# Fitting a minibinder to a DUF4224 protein

A tyrosine stands out in a loop of the target, a DUF4224 domain-containing protein from Burkholderiales, offering a broad aromatic ring to pack against. This loop and a neighbouring helix form the site for a 78-residue minibinder.

Target sequence: MATSLTLSKEELRDLTGYEQPSKQLAELHRRGFHRAYIGRHGLVLERAHYEAVCQGATEKAKPKVRPIIRTPAHA

Starting binder: SMRRRLEKMIREIREMLEAVKEVARRRGSKKLEDFAEENQIYFDVGKDMLKFGGDLEIIRDQLEDVREALEEIRRKLN

This is the structural model for those sequences.
Amino acid sequence: MATSLTLSKEELRDLTGYEQPSKQLAELHRRGFHRAYIGRHGLVLERAHYEAVCQGATEKAKPKVRPIIRTPAHA
Amino acid sequence: SMRRRLEKMIREIREMLEAVKEVARRRGSKKLEDFAEENQIYFDVGKDMLKFGGDLEIIRDQLEDVREALEEIRRKLN
């Protein structure tokens, strides 16, 4: 099963709760998906953008955790 | 510059939207009110894309589509 580059119409309905593209788009922009737009074939939301925004929201809610250096220089 | 052109287009579209909404209110037309509301959404999205540093060519196309829709309906209204 191949993962598409953009969200499907079904995924957009599930994500936004709207069937109308204009309302879907407004909701997406309200949630921070500022790259969502209406293209020639309908609403476009790139999956990479969706994932990046979702990851950013998680990071904003929690402090970033950096890997701990395992071999500390002894001084 | 492209950004200056977009800002000019935004002002133009704002005025056109206000005019269509005025006609919708005066005629009590739900159809025209819905048309204006939909294009208001697309317009607001275009401004949001510009605010957040979006692709200027995509923003231009989005705003041009709104302007074309408003120009077409304005001709049909008078």

All structures and outcomes here are computed predictions, untested by experiment.

Initially, the binder's Met49 and Ile58 meet that tyrosine, Tyr37. Binder helix 2 supplies most contacts, running past target Ser22, Leu25, His29 and His34. Each step mutates the baseline, the best binder so far.

## 1. Positions 61, 62 and 65

Glutamate in place of Asp61, histidine in place of Gln62 and threonine in place of Asp65 have a strongly negative predicted binding outlook. Of the original residues, only Gln62 grazes the target, at Leu25, Tyr37 and Ile38. The variant has no reliable placement, which such sparse contacts do not explain.

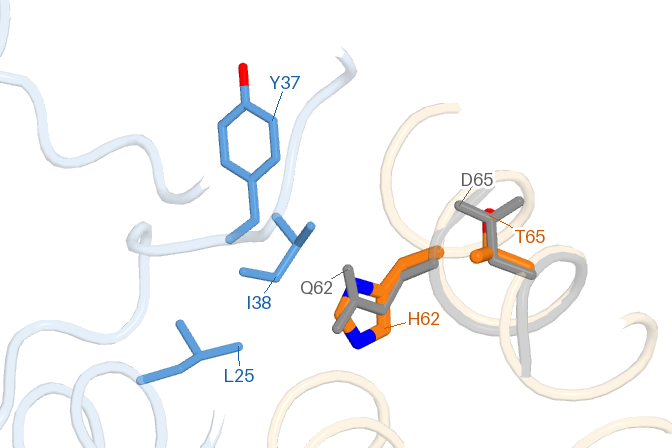
Histidine 62 and threonine 65 overlaid on the baseline pose near target Leu25, Tyr37 and Ile38, with old side chains gray, new ones orange and target residues blue. Throughout, dashed lines are the polar contacts of just the one model drawn; the text goes by what most predictions agree on, which may be fewer bonds.

## 2. Positions 52, 61 and 62

With arginine in place of Phe52, glutamate in place of Asp61 and histidine in place of Gln62, predicted affinity sinks far below the baseline. Phe52 originally rests against target His34. The variant's position is uncertain, and no single mutation can be blamed.

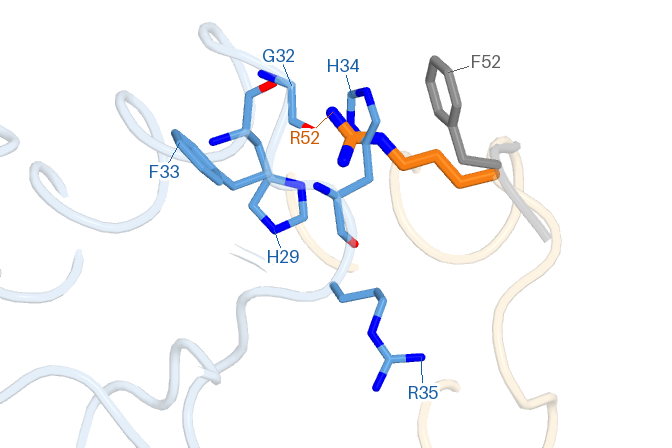
Arginine in place of Phe52, overlaid near target His29, His34 and Arg35.

## 3. Positions 48, 58 and 62

For serine in place of Asp48, valine in place of Ile58 and arginine in place of Gln62, we expect much weaker binding. Asp48 hydrogen-bonds to target His29 and His34, and Ile58 meets target Tyr37. Shorter replacements may not reach these partners.

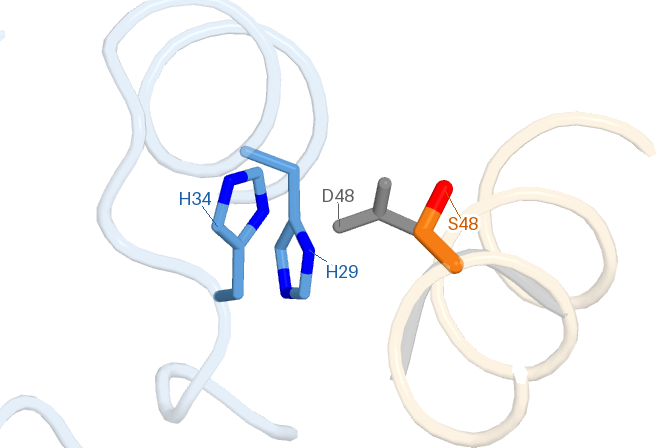
Serine in place of Asp48, overlaid beside target His29 and His34.

## 4. Positions 14, 52 and 65

Glutamate in place of Arg14, arginine in place of Phe52 and tyrosine in place of Asp65 are judged far better in modelled binding. Arg52 keeps the packing against target His34 and adds a hydrogen bond, which phenylalanine's side chain cannot make. Tyr65 lies against target Ile38 and Gly39, where aspartate has no lasting contact. Position 14 stays off the interface.

Elsewhere, binder Tyr42 gains contact with target Pro21 and a hydrogen bond to the target's Ser22 backbone, while binder Gln62 settles against target Tyr37. Binder Asp48 loses its hydrogen bonds, and Ile41 leaves target Ala26. Fuller coverage of the loop plausibly outweighs these losses. All three mutations enter the baseline.

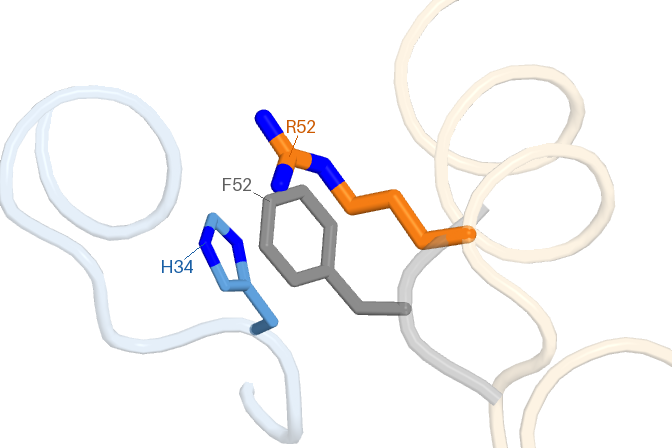
Arginine in place of Phe52, beside target His34.

## 5. Positions 38, 61 and 65

The computed binding outlook for glycine in place of Glu38, glutamate in place of Asp61 and threonine in place of Tyr65 is strongly negative. Baseline Glu38 touches target Ser22, and Tyr65 covers target Ile38 and Gly39. No dependable arrangement emerges, perhaps partly because glycine loosens helix 2.

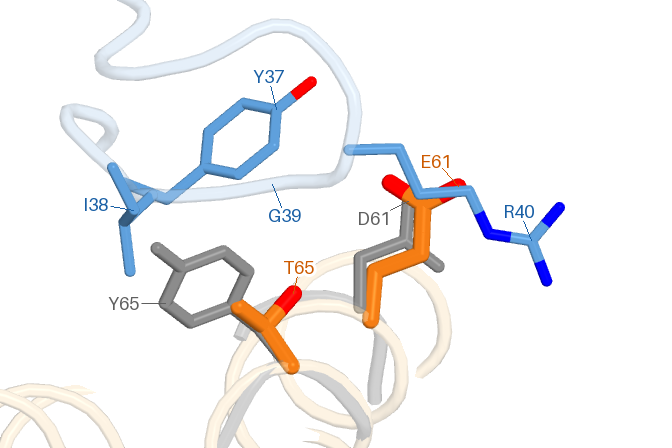
Threonine 65 and glutamate 61, overlaid along target Tyr37 through Arg40.

## 6. Positions 10, 38 and 42

With glutamate in place of Ile10, serine in place of Glu38 and alanine in place of Tyr42, predicted affinity falls steeply. Tyr42 spans target Pro21, Ser22, Leu25 and Ile38, a surface that alanine's methyl group probably cannot cover.

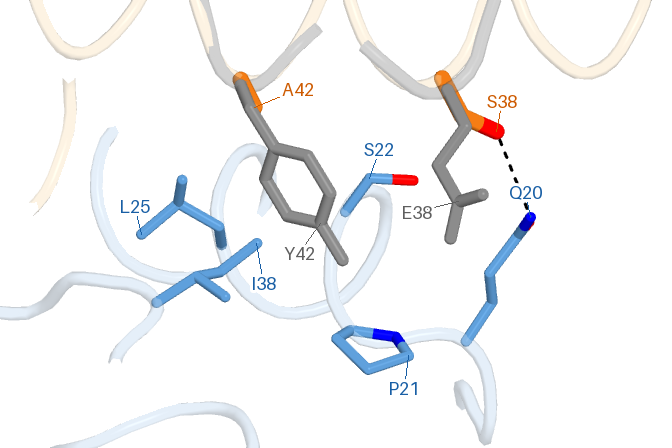
Alanine 42 and serine 38 near target Gln20, Ser22, Leu25 and Ile38.

## 7. Positions 42, 52 and 55

Lysine in place of both Tyr42 and Arg52, with alanine in place of Asp55, is expected to weaken binding greatly. Alanine cannot keep Asp55's salt bridge to target Arg35, and Lys42 would bring charge beside the target's nonpolar Leu25 and Ile38. Either could contribute.

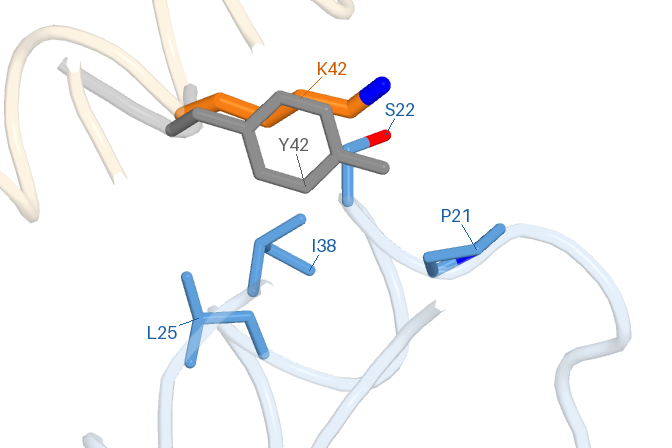
Lysine in place of Tyr42, near target Pro21, Ser22, Leu25 and Ile38.

## 8. Positions 41, 65 and 68

Methionine in place of Ile41, leucine in place of Tyr65 and tyrosine in place of Glu68 are judged far worse in predicted binding. The original residues meet target Ser22, Ile38 and Gly39, and brush target Arg40. With the new contacts uncertain, the cause remains open.

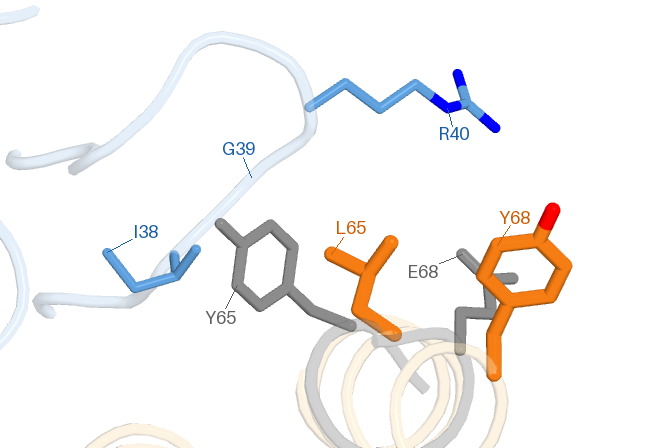
Leucine 65 and tyrosine 68 beside target Ile38, Gly39 and Arg40.

## 9. Positions 55, 58 and 65

Asparagine in place of Asp55, tyrosine in place of Ile58 and tryptophan in place of Tyr65 give a sharply negative modelled outlook. Asparagine removes the charge paired with target Arg35, and the larger rings may crowd the target loop where Ile58 and Tyr65 sit.

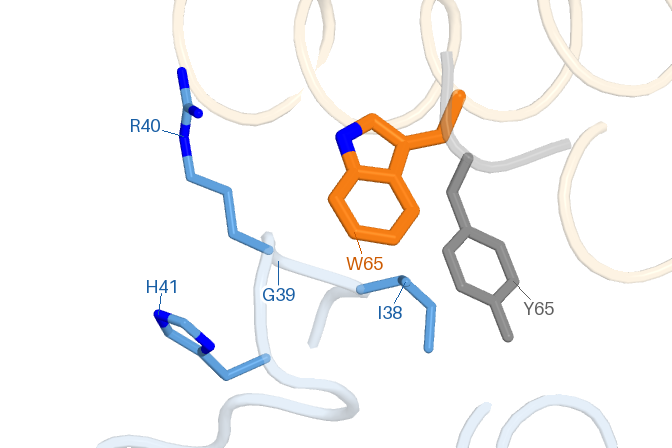
Tryptophan in place of Tyr65, along target Ile38 through His41.

## 10. Positions 14, 34 and 65

With arginine in place of Glu14, lysine in place of Asp34 and aspartate in place of Tyr65, computed affinity drops far below the baseline. Of these, only Tyr65 steadily touches the target, so lost packing against Ile38 and Gly39 there is a plausible cause, though not an isolated one.

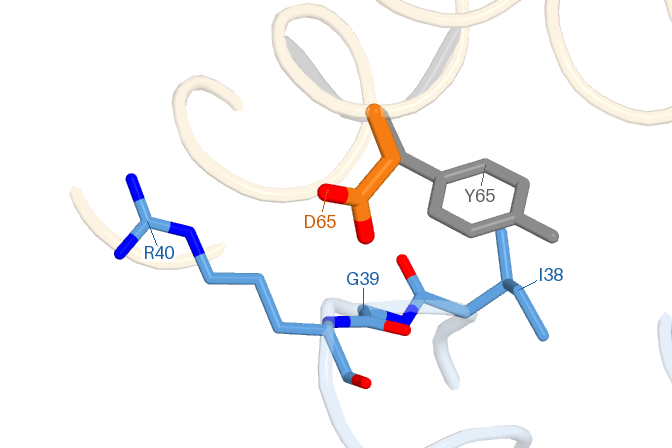
Aspartate in place of Tyr65, overlaid near target Ile38, Gly39 and Arg40.

## 11. Positions 49, 52 and 54

For tyrosine in place of Met49, leucine in place of Arg52 and valine in place of Gly54, we expect far weaker binding. Met49 now rests against target His29, where a ring may fit poorly. Leucine cannot hydrogen-bond to target His34, and valine may strain the binder's loop.

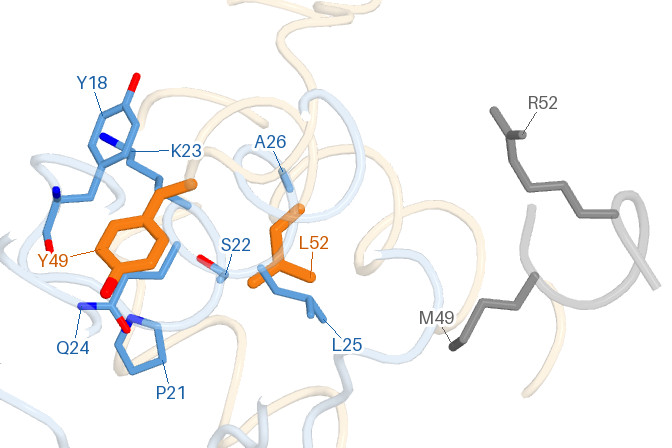
Tyrosine 49 and leucine 52 overlaid on the baseline pose, with target Tyr18 and Pro21 through Ala26.

## 12. Positions 54, 58 and 68

Asparagine in place of Gly54, valine in place of Ile58 and tryptophan in place of Glu68 are judged much worse in computed binding. Valine may thin the packing against target Arg35 and Tyr37, while tryptophan removes a negative charge near target Arg40.

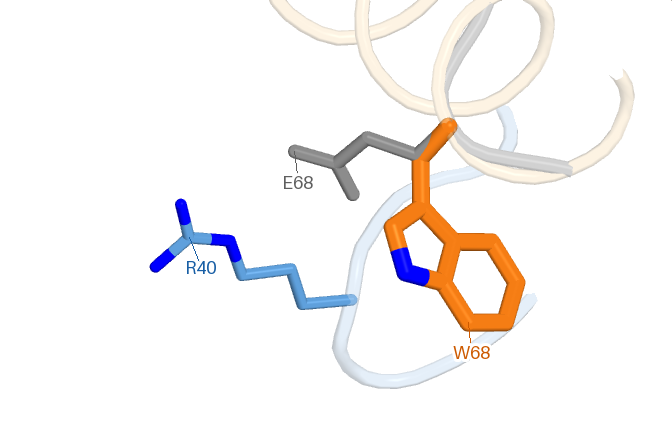
Tryptophan in place of Glu68, overlaid beside target Arg40.

## 13. Positions 42, 62 and 65

Leucine in place of Tyr42, histidine in place of Gln62 and threonine in place of Tyr65 have a positive predicted binding outlook. Leu42 still meets target Ser22, Leu25 and Ile38, though it gives up target Pro21 and the backbone hydrogen bond. His62 keeps glutamine's contact with target Tyr37 and its bond to the target's Ile38 backbone, and now packs against that isoleucine too. Thr65 retains tyrosine's packing partners and adds a hydrogen bond to the same backbone. Binder Glu38 also reaches target Gln20.

All three mutations join the baseline. His62 and Thr65 also appear in step 1, so their value seems to depend on the surrounding residues.

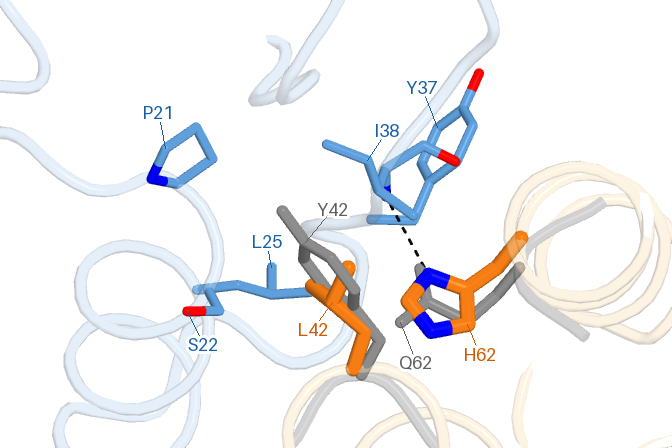
Leucine 42 and histidine 62 among target Ser22, Leu25, Tyr37 and Ile38.

## 14. Positions 38, 41 and 42

With serine in place of Glu38, glutamate in place of Ile41 and isoleucine in place of Leu42, predicted affinity sinks far below the baseline. Serine may be too short to keep Glu38's hydrogen bond to target Gln20, while the other mutations alter charge and shape against target Ser22.

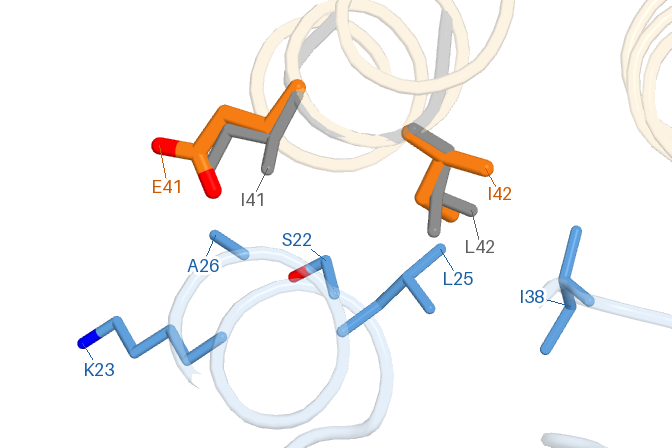
Isoleucine 42 and glutamate 41, overlaid near target Ser22, Leu25 and Ile38.

## 15. Positions 41, 58 and 68

Phenylalanine in place of Ile41, tryptophan in place of Ile58 and tyrosine in place of Glu68 are expected to bind much more weakly. Glu68 now forms a salt bridge with target Arg40, which tyrosine cannot preserve. The other rings may overfill the isoleucines' spaces beside target Ser22 and Tyr37.

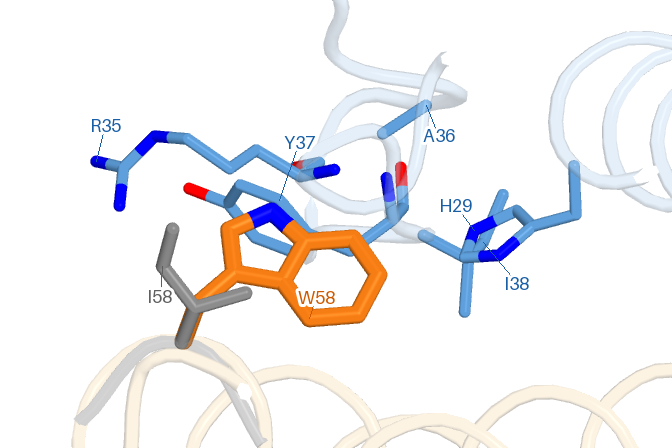
Tryptophan in place of Ile58, overlaid near target His29, Arg35 and Tyr37.

## 16. Positions 42, 49 and 61

Threonine in place of Leu42, phenylalanine in place of Met49 and alanine in place of Asp61 are judged far worse in modelled binding. No reliable placement results. The smaller residues may lose packing against target Leu25 and Tyr37, and phenylalanine lacks methionine's flexibility beside target His29.

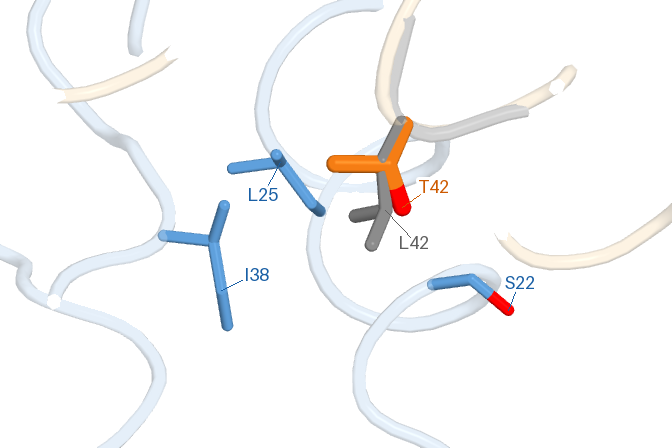
Threonine in place of Leu42, overlaid near target Ser22, Leu25 and Ile38.

## 17. Positions 38, 52 and 61

For threonine in place of Glu38, asparagine in place of Arg52 and glutamate in place of Asp61, the predicted outlook is strongly negative. The original residues meet target Gln20, His34 and Tyr37 respectively, and the first two replacements may fall short. Every variant carrying Glu61 fares poorly, but none tests it alone.

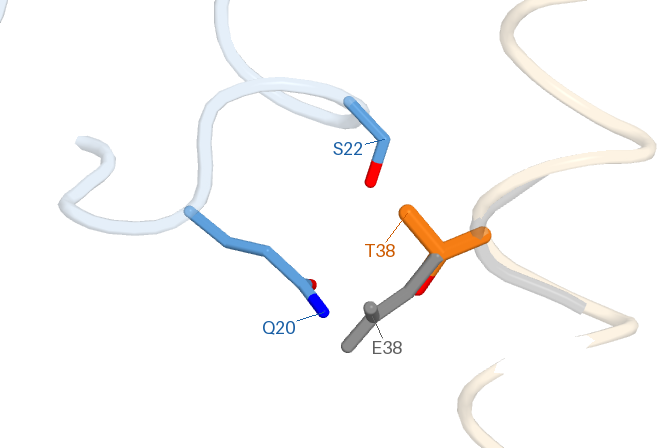
Threonine in place of Glu38, overlaid beside target Gln20 and Ser22.

## 18. Positions 38, 42 and 62

With aspartate in place of Glu38, alanine in place of Leu42 and glutamine in place of His62, predicted affinity falls far below the baseline. Asp38 hydrogen-bonds to target Ser22 instead of Gln20, and Ala42 only grazes target Leu25 and Ile38. Since Gln62 keeps histidine's contacts, lost nonpolar packing at position 42 is a likely contributor.

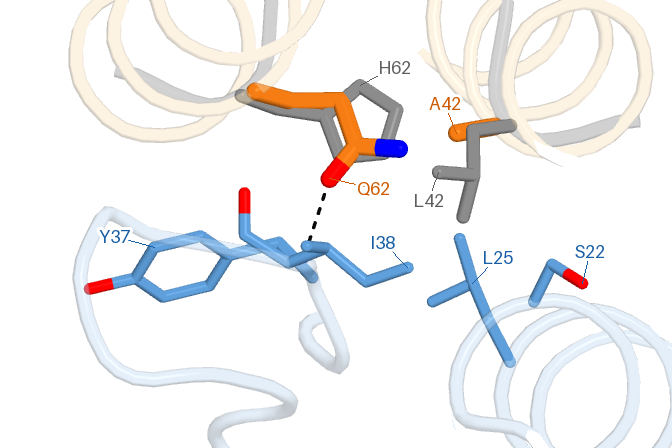
Glutamine 62 and alanine 42 among target Ser22, Leu25, Tyr37 and Ile38.

## What the target asks of a binder

The best design comes from step 13 and is predicted to bind far better than the start. It carries Glu14, Leu42, Arg52, His62 and Thr65.

Final binder: SMRRRLEKMIREIEEMLEAVKEVARRRGSKKLEDFAEENQILFDVGKDMLKRGGDLEIIRDHLETVREALEEIRRKLN

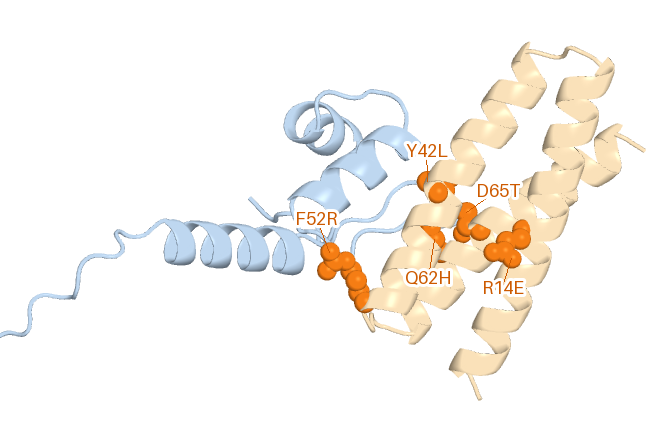
The final complex, with the target pale blue, the binder pale orange and side chains that differ from the start as orange spheres.

On binder helix 2, the predictions favor a substantial hydrophobic side chain at 42, leucine or tyrosine, against target Leu25 and Ile38. Binder Ile41, Val45 and Met49 continue that nonpolar face. Long polar residues flank it, with Glu38 reaching target Gln20 and Arg52 reaching target His34.

Along the target loop, they favor binder Ile58 and Asp61 against target Tyr37, and side chains at 62 and 65 that both pack and hydrogen-bond to the backbone of target Ile38. Acidic binder residues at 55 and 68 pair with target Arg35 and Arg40.

They disfavor combinations that put a small or charged residue at 42, shorten 38, place large rings at 58 or neutralize 55 or 68. Because every mutation is tested alongside others, these preferences remain inferences about residues acting together.